# Mutating an antibody Fv against a PAAR domain-containing protein

The starting design is an antibody Fv modelled against a PAAR domain-containing protein from Gammaproteobacteria.

Target: MRTIIQGKKVILVGDTTTTGGKVLSGSPLANQTQALARKGDPVFCPACKATGMISEGSTLANIAGVEIALEGHKVTCGCPDGCKLVASA

Starting design: VH: QVQLVQSGAEVKKPGASVKVSCKASGYTFTNYEIHWVRQAPGQGLEWVGWIHPKDGVAFYAQKFRGRVTMTRDTSISTAYMELSRLRSDDTAVYYCARGPVRGLEDLTGFDPWGRGTLVTVSS VL: QAVLTQPPSVSGAPGQRVTISCTGSSSNDFEEVDVHWYQQLPGTAPKLLIYENNKRPSGVPDRFSGSKSGTSASLAITGLQAEDEADYYCQSNVITSPSTVFGGGTQLTVL

The predicted pose of the binder on its target:
Amino acid sequence: MRTIIQGKKVILVGDTTTTGGKVLSGSPLANQTQALARKGDPVFCPACKATGMISEGSTLANIAGVEIALEGHKVTCGCPDGCKLVASA
Amino acid sequence: QVQLVQSGAEVKKPGASVKVSCKASGYTFTNYEIHWVRQAPGQGLEWVGWIHPKDGVAFYAQKFRGRVTMTRDTSISTAYMELSRLRSDDTAVYYCARGPVRGLEDLTGFDPWGRGTLVTVSS
Amino acid sequence: QAVLTQPPSVSGAPGQRVTISCTGSSSNDFEEVDVHWYQQLPGTAPKLLIYENNKRPSGVPDRFSGSKSGTSASLAITGLQAEDEADYYCQSNVITSPSTVFGGGTQLTVL
Repeated sequence: MRTIIQGKKVILVGDTTTTGGKVLSGSPLANQTQALARKGDPVFCPACKATGMISEGSTLANIAGVEIALEGHKVTCGCPDGCKLVASA
Repeated sequence: QVQLVQSGAEVKKPGASVKVSCKASGYTFTNYEIHWVRQAPGQGLEWVGWIHPKDGVAFYAQKFRGRVTMTRDTSISTAYMELSRLRSDDTAVYYCARGPVRGLEDLTGFDPWGRGTLVTVSS
Repeated sequence: QAVLTQPPSVSGAPGQRVTISCTGSSSNDFEEVDVHWYQQLPGTAPKLLIYENNKRPSGVPDRFSGSKSGTSASLAITGLQAEDEADYYCQSNVITSPSTVFGGGTQLTVL
């Protein structure tokens, strides 16, 4: 089951974005089946054909001092309107 | 016309810092990444990093992390690259270039480029 | 680690066709990104020559063309002219990080 922090689902490797992007990596420490994404983790953006990074994170929860990424958090990429993280399930 | 105008040449001593400016005109500055690329004399192009002007988020090539800072001022459509603790092998022409955006402009790749800023590091 | 490999130099006579290769380190990653090509005339800034593998910006003659397949991209120049003597760079984004990379460059000599 997906952990909820501050009323939002955590983001895992393989989750998407509002522009159809894909979260590429994360920390293995919090989820035994899939790595958990944090601020700074890479996200491939098919609209830009480029990799951006998660630029927002939880103010309350971190792993090894790095903020945990949540659904709706911002990804900085080459798209002019940017994109937001989507928890797939 | 879309332009990137860079600041003039700089001569610095080892250990100093340099800050190069890149003023954009002719397009929506906040929609495009600005990339910095350097070229040492007689050498190829070396990517330094990018900044996204909308939110000021930057990413640096590993070789430069800890020594480079990229910033911008959206009120004057200007990006900056500051390189600290300069060494003689930092002597290069430093280019800014507008990064690709799909969806607003069909043209992708780095276009346009600034004319470059020569930074010379010598004793 | 994304690396783009180009031959250091190529040459051709006026009117001939030359090609410049750009080889990526992984076909899976390379297929996911576009390759762009830049021409750098002596003493000038690079200029975008080909974008998105095979597209020409306005003002680039159609004797310049690009292609991409698997881990390899190619720039072709037909009807070679003296003014084509320049350095040529390929560039692509990296899938696994927010990085981009240039090839080492190819010096074209027109004989």

Numbering runs sequentially along each chain. All structures and binding outcomes here are computed, not measured.

The heavy chain covers the target's Lys74–Thr76 strand and Cys77–Asp81 loop, surrounding Pro80 and forming salt bridges to Lys74 and Asp81. The light chain lies along the target's Lys49–Met53 strand. Each mutant is built on and compared with the baseline, the best design so far.

## Heavy-chain Asp55Leu, light-chain Ile95His/Pro98Asn

Heavy-chain Asp55 forms a salt bridge with target Lys74 and a hydrogen bond with Thr76. Light-chain Ile95 touches target Phe44 and bonds to Thr51 through its backbone, while light-chain Pro98 covers target Thr51–Met53.

The mutant is far less likely to bind, by the model. It has no reliable pose, but leucine cannot keep aspartate's polar bonds, which may contribute.

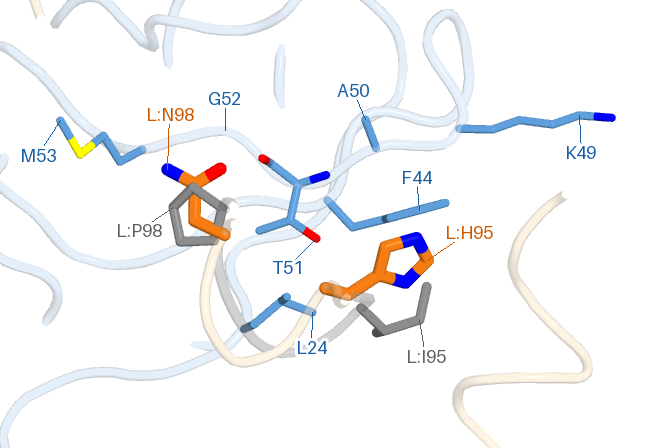
Light-chain Ile95His/Pro98Asn overlaid on the baseline pose near target Phe44 and Thr51–Met53, with old side chains gray, new ones orange and target residues blue. Each close-up shows one of several predicted models, with close polar atoms joined by dashes; a bond that most other predictions lack is treated as absent in the text.

## Heavy-chain Arg102Ser, light-chain Val33Ile

Heavy-chain Arg102 rests on target Ala47, and light-chain Val33 grazes target Lys49.

The pair is predicted to be helpful and becomes the baseline. The serine touches target Ala47 and Cys48, while the isoleucine makes no lasting contact. Heavy-chain His52 gains a hydrogen bond to the target's Cys79 backbone, and heavy-chain Phe59 meets target Met53, suggesting a closer overall fit.

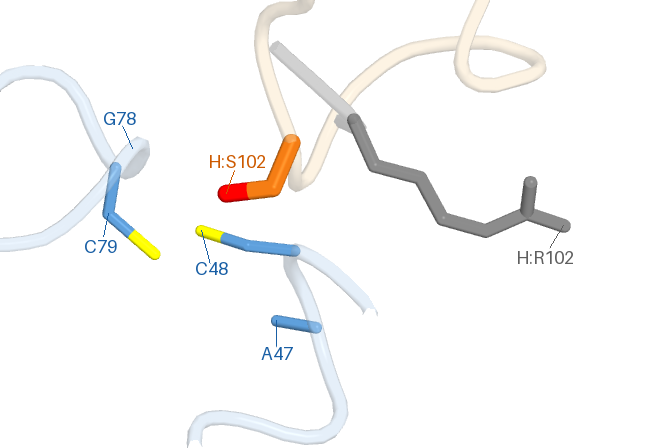
Heavy-chain Arg102Ser beside target Ala47 and Cys48.

## Heavy-chain Ser102Arg, light-chain Asn93Glu/Ser97Ala

Heavy-chain Ser102 touches target Ala47 and Cys48. Light-chain Asn93 bonds to the target's Lys49 backbone and touches Ala50; light-chain Ser97 skims target Pro42 and Thr51.

The model finds this mutant less likely to bind. Arginine contacts target Cys48 and Gly78, and alanine keeps serine's faint contacts. Glutamate still touches target Ala50 but loses the backbone bond, probably because it lacks asparagine's hydrogen-bond donor.

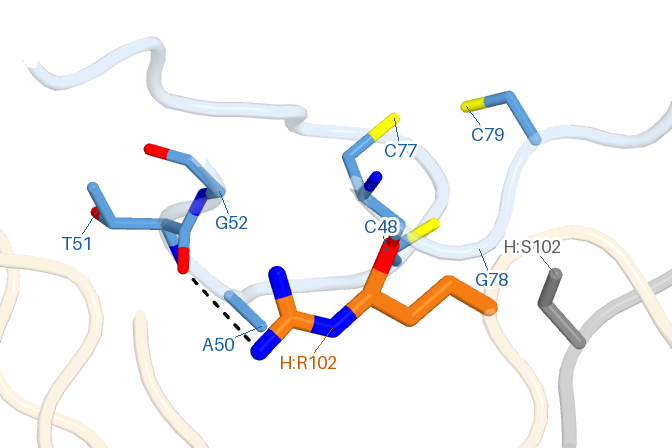
Heavy-chain Ser102Arg near target Cys48 and Gly78, with the old binder overlaid on the new pose.

## Heavy-chain Asn31Asp/Val101Glu, light-chain Ile95Leu

Heavy-chain Asn31 and Val101 both lie against target Pro80, and the light-chain Ile95 backbone bonds to target Thr51.

These mutations are predicted to be very harmful, leaving no dependable pose. Two new carboxylates beside a nonpolar proline ring may be costly to bury.

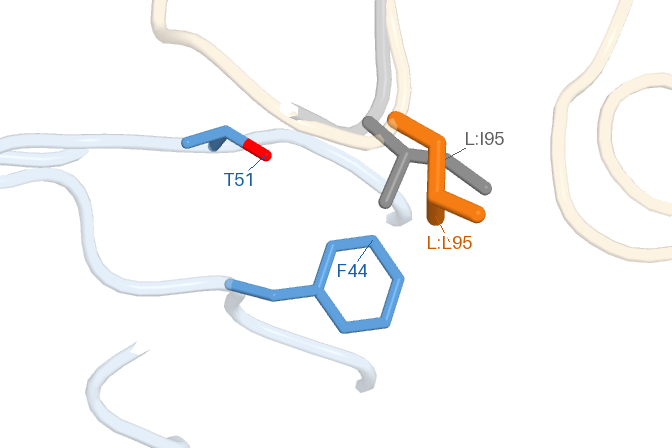
Light-chain Ile95Leu with target Phe44 and Thr51.

## Heavy-chain Glu33Tyr, light-chain Ser97Leu/Pro98Ser

Heavy-chain Glu33 bonds to the target's Gly78 backbone. Light-chain Ser97 grazes target Pro42 and Thr51, and light-chain Pro98 covers target Thr51 and Gly52.

Binding becomes much less likely, by the model, which cannot place the Fv with confidence. Added bulk or the loss of proline's rigidity could be responsible.

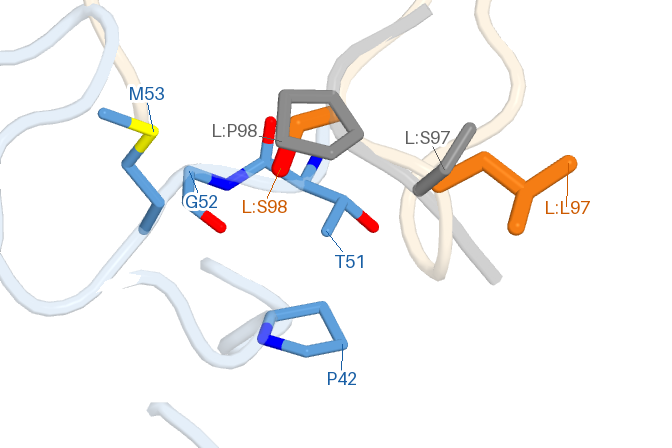
Light-chain Ser97Leu/Pro98Ser overlaid on the baseline pose near target Pro42, Thr51 and Gly52.

## Heavy-chain Glu33Leu/Trp50Gln, light-chain Ser97Thr

Heavy-chain Glu33 bonds to target Gly78, heavy-chain Trp50 leans on target Thr76, and light-chain Ser97 brushes target Pro42 and Thr51.

The set is predicted to be harmless but no help, so the baseline stays. Leucine only grazes target Gly78, threonine grazes Thr51, and glutamine makes no stable contact. Heavy-chain Phe59 picks up target Gly52 and Thr76, which may compensate.

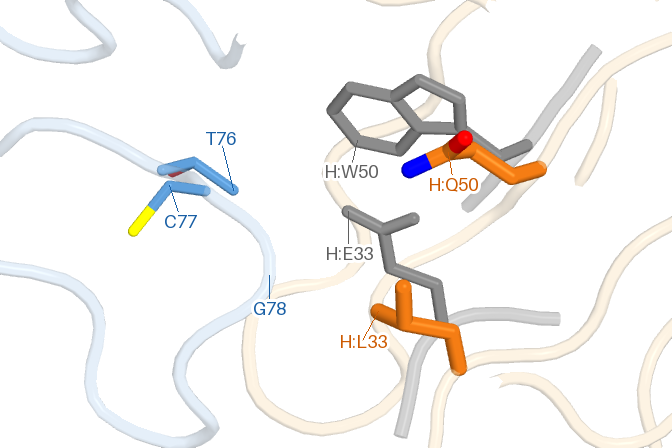
Heavy-chain Glu33Leu/Trp50Gln beside target Thr76–Gly78.

## Heavy-chain Asn31Lys/Lys54Gln/Asp55Tyr

Heavy-chain Asn31 and Lys54 touch target Pro80. Heavy-chain Lys54 and Asp55 form salt bridges with target Asp81 and Lys74, respectively.

The predicted harm is large, and no trustworthy pose emerges. Removing both salt bridges is a plausible cause.

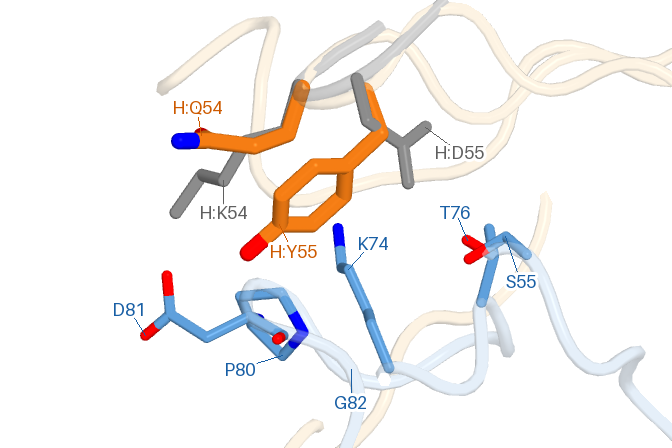
Heavy-chain Lys54Gln/Asp55Tyr overlaid on the baseline pose near target Lys74, Thr76, Pro80 and Asp81.

## Heavy-chain Asp55Gly/Pro100Ser, light-chain Asn93Asp

Heavy-chain Asp55 holds target Lys74 and Thr76, heavy-chain Pro100 skims target Gly78, and light-chain Asn93 bonds to the target's Lys49 backbone.

By the model, this mutant is far less likely to bind. Its pose is unresolved, but losing a carboxylate on one chain and an amide donor on the other may loosen both.

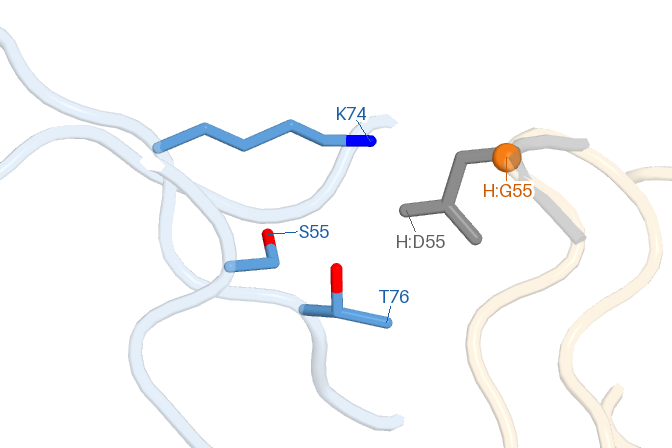
Heavy-chain Asp55Gly overlaid on the baseline pose near target Lys74 and Thr76.

## Heavy-chain Asn31Leu/Phe59Leu, light-chain Ser97Ala

Heavy-chain Asn31 touches target Pro80, heavy-chain Phe59 rests on target Met53, and light-chain Ser97 grazes target Pro42 and Thr51.

The combination is predicted to be strongly harmful. Aromatic rings pair well with methionine, so losing the ring may matter, though there is no reliable pose to check.

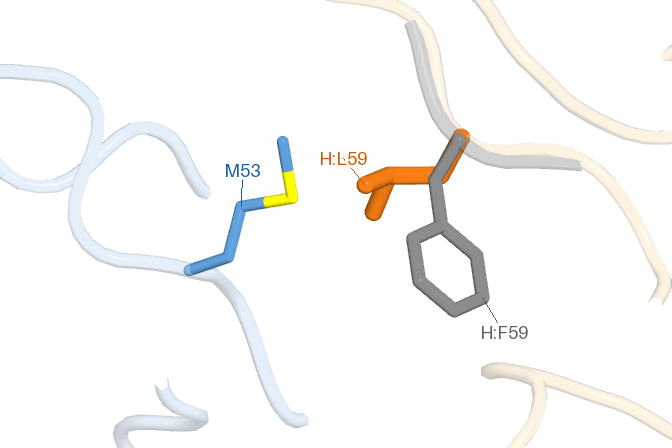
Heavy-chain Phe59Leu overlaid on the baseline pose beside target Met53.

## Heavy-chain Val101Trp/Leu107Asp, light-chain Ile95Lys

Heavy-chain Val101 meets target Pro80, heavy-chain Leu107 lies against target Cys48 and Lys49, and the light-chain Ile95 backbone bonds to target Thr51.

The model rates binding much less likely and settles on no pose. Replacing aliphatic side chains with two charges and a bulky ring probably disrupts packing.

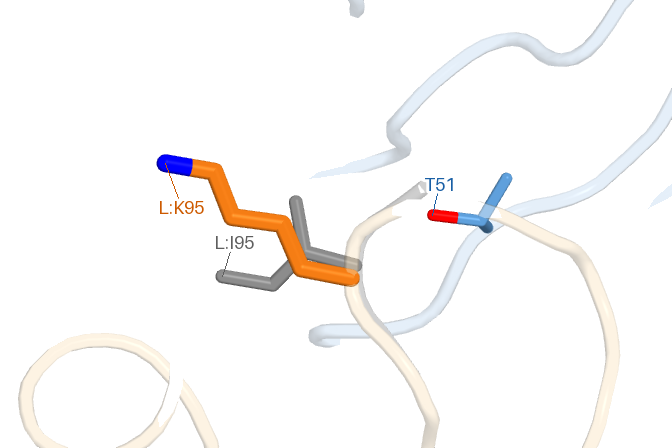
Light-chain Ile95Lys overlaid on the baseline pose beside target Thr51.

## Heavy-chain Val101Thr/Ser102Arg, light-chain Thr96Arg

Heavy-chain Val101 touches target Pro80, and heavy-chain Ser102 touches target Ala47 and Cys48. Light-chain Thr96 brushes target Leu24, Pro42 and Thr51.

This mutant is more likely to bind, by the model, and is carried forward. Heavy-chain Arg102 bonds to the target's Ala47 backbone and lies along Ala47–Lys49, which may outweigh repulsion from that lysine. The other new residues make little contact. Arginine here also appeared in a harmful set, so its value may depend on the accompanying mutations.

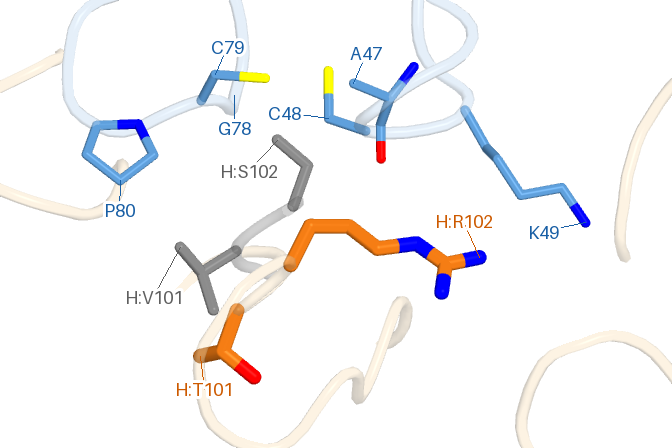
Heavy-chain Val101Thr/Ser102Arg with target Ala47–Lys49 and Pro80.

## Heavy-chain Glu33Gln, light-chain Glu32Tyr/Asn93Gln

Heavy-chain Glu33 bonds to the target's Gly78 backbone. Light-chain Glu32 has no lasting contact, and light-chain Asn93 now only grazes target Lys49 and Ala50.

Predicted to be helpful, these mutations join the baseline. Heavy-chain Gln33 and Thr101 bond to the target backbone at Cys77 and Gly78, respectively. Light-chain Gln93 rests on target Ala50, light-chain Glu52 pairs with target Lys49, and the tyrosine stays unengaged. An amide, able to donate hydrogen bonds, may suit this stretch of backbone better than a carboxylate.

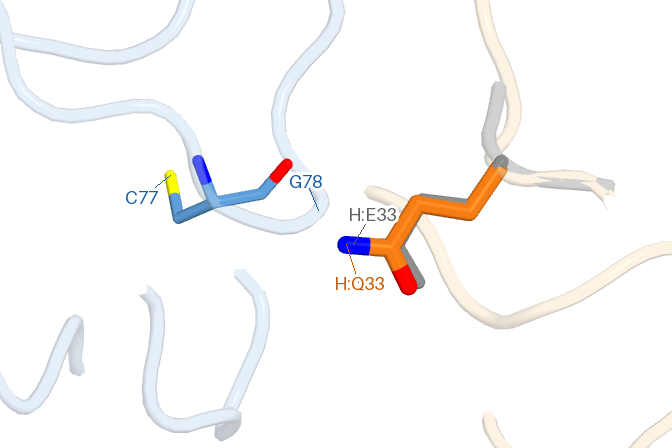
Heavy-chain Glu33Gln beside target Cys77 and Gly78.

## Heavy-chain Asn31Asp/Phe59Trp, light-chain Arg96Lys

Heavy-chain Asn31 and Phe59 touch target Pro80 and Met53, respectively. Light-chain Arg96 now bonds to the target's Leu24 backbone.

The change is predicted to be harmful. Both heavy-chain contacts persist, but the shorter lysine loses the backbone bond. That loss, or the new charge beside target Pro80, may explain the decline.

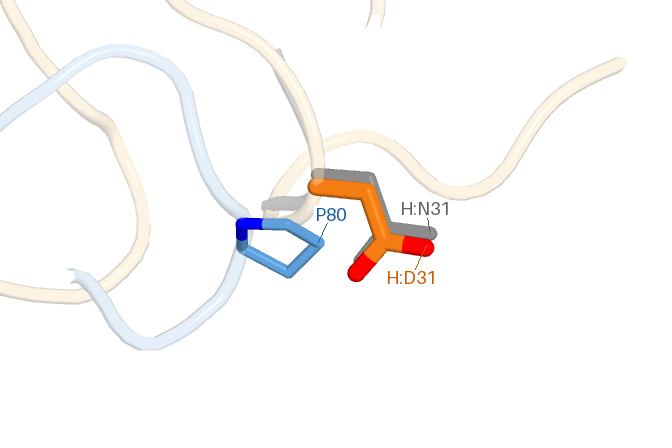
Heavy-chain Asn31Asp beside target Pro80.

## Heavy-chain His52Tyr, light-chain Gln93Trp/Arg96Leu

Heavy-chain His52 touches target Thr76 and Pro80 and bonds to the Cys79 backbone. Light-chain Gln93 meets target Ala50, and light-chain Arg96 bonds to target Leu24.

The mutant is less likely to bind, by the model. Tyrosine keeps only target Thr76, tryptophan covers Ala50 and Thr51, and leucine touches Leu24. Bonds to target Leu24, Cys77, Cys79 and Asp81 disappear, and new ones to Gly78 and Pro80 apparently fail to compensate.

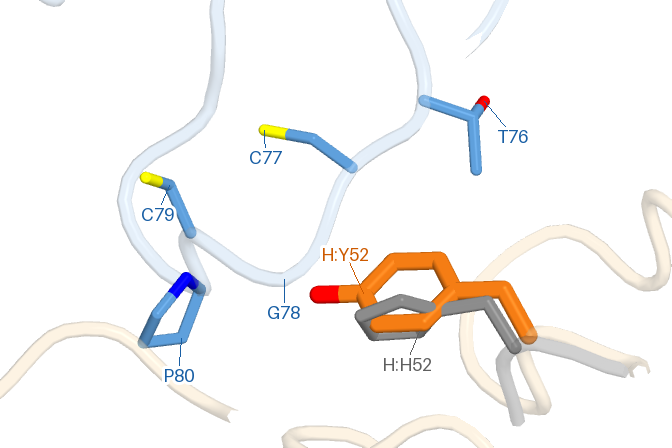
Heavy-chain His52Tyr alongside target Thr76–Pro80.

## Heavy-chain Pro100Val/Arg102Tyr, light-chain Lys55Glu

Heavy-chain Pro100 skims target Gly78, and heavy-chain Arg102 now only brushes target Ala47, Cys48 and Pro80. Light-chain Lys55 has no stable contact.

The set is predicted to be helpful and is kept. The tyrosine lies against target Cys48 and Lys49 and bonds backbone to backbone with Cys48; neither valine nor glutamate engages the target steadily. Heavy-chain Thr101 and Leu104 gain contacts with target Cys48 and Pro80, respectively. A better-seated CDR-H3 may outweigh the loss of the salt bridge between light-chain Glu52 and target Lys49.

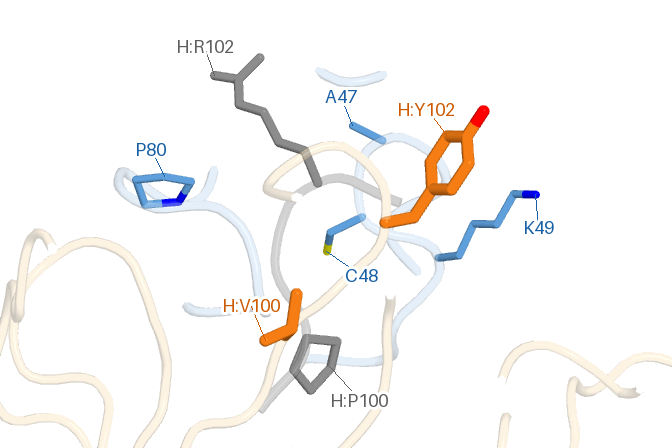
Heavy-chain Pro100Val/Arg102Tyr with target Ala47–Lys49 and Pro80.

## The resulting design and what the predictions favor

The best design carries heavy-chain Glu33Gln/Pro100Val/Val101Thr/Arg102Tyr and light-chain Glu32Tyr/Val33Ile/Lys55Glu/Asn93Gln/Thr96Arg. By the model, it is far more likely to bind than the start, and its interface is confidently predicted.

Final design: VH: QVQLVQSGAEVKKPGASVKVSCKASGYTFTNYQIHWVRQAPGQGLEWVGWIHPKDGVAFYAQKFRGRVTMTRDTSISTAYMELSRLRSDDTAVYYCARGVTYGLEDLTGFDPWGRGTLVTVSS VL: QAVLTQPPSVSGAPGQRVTISCTGSSSNDFEYIDVHWYQQLPGTAPKLLIYENNERPSGVPDRFSGSKSGTSASLAITGLQAEDEADYYCQSQVIRSPSTVFGGGTQLTVL

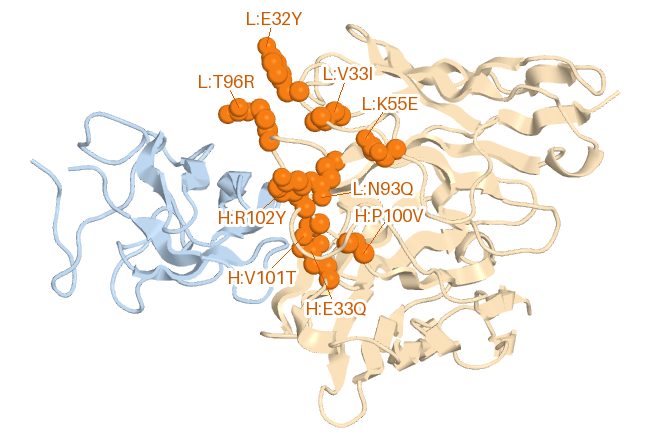
The final complex, with the target pale blue, the binder pale orange and side chains that differ from the start as orange spheres.

No mutation was tried alone, so preferences at single positions are inferences. The predictions favor hydrogen bonds to the target's backbone: heavy-chain Gln33, Thr101 and His52 along target Cys77–Cys79, heavy-chain Tyr102 at target Cys48, and light-chain Arg96 at target Leu24. They also favor complementary charges, with heavy-chain Asp55 facing target Lys74 and heavy-chain Lys54 facing target Asp81. Along the target's Ala50–Met53 strand, they favor the ring of heavy-chain Phe59, an amide at light-chain 93, and nonpolar light-chain Ile95 and Pro98.

The predictions disfavor replacing heavy-chain Asp55, light-chain Ile95 or light-chain Pro98, since every mutant that does so lacks a reliable pose. They also argue against acids at light-chain 93 and new charges at heavy-chain 31 or 101, where small neutral side chains appear to suit the target loop around Pro80.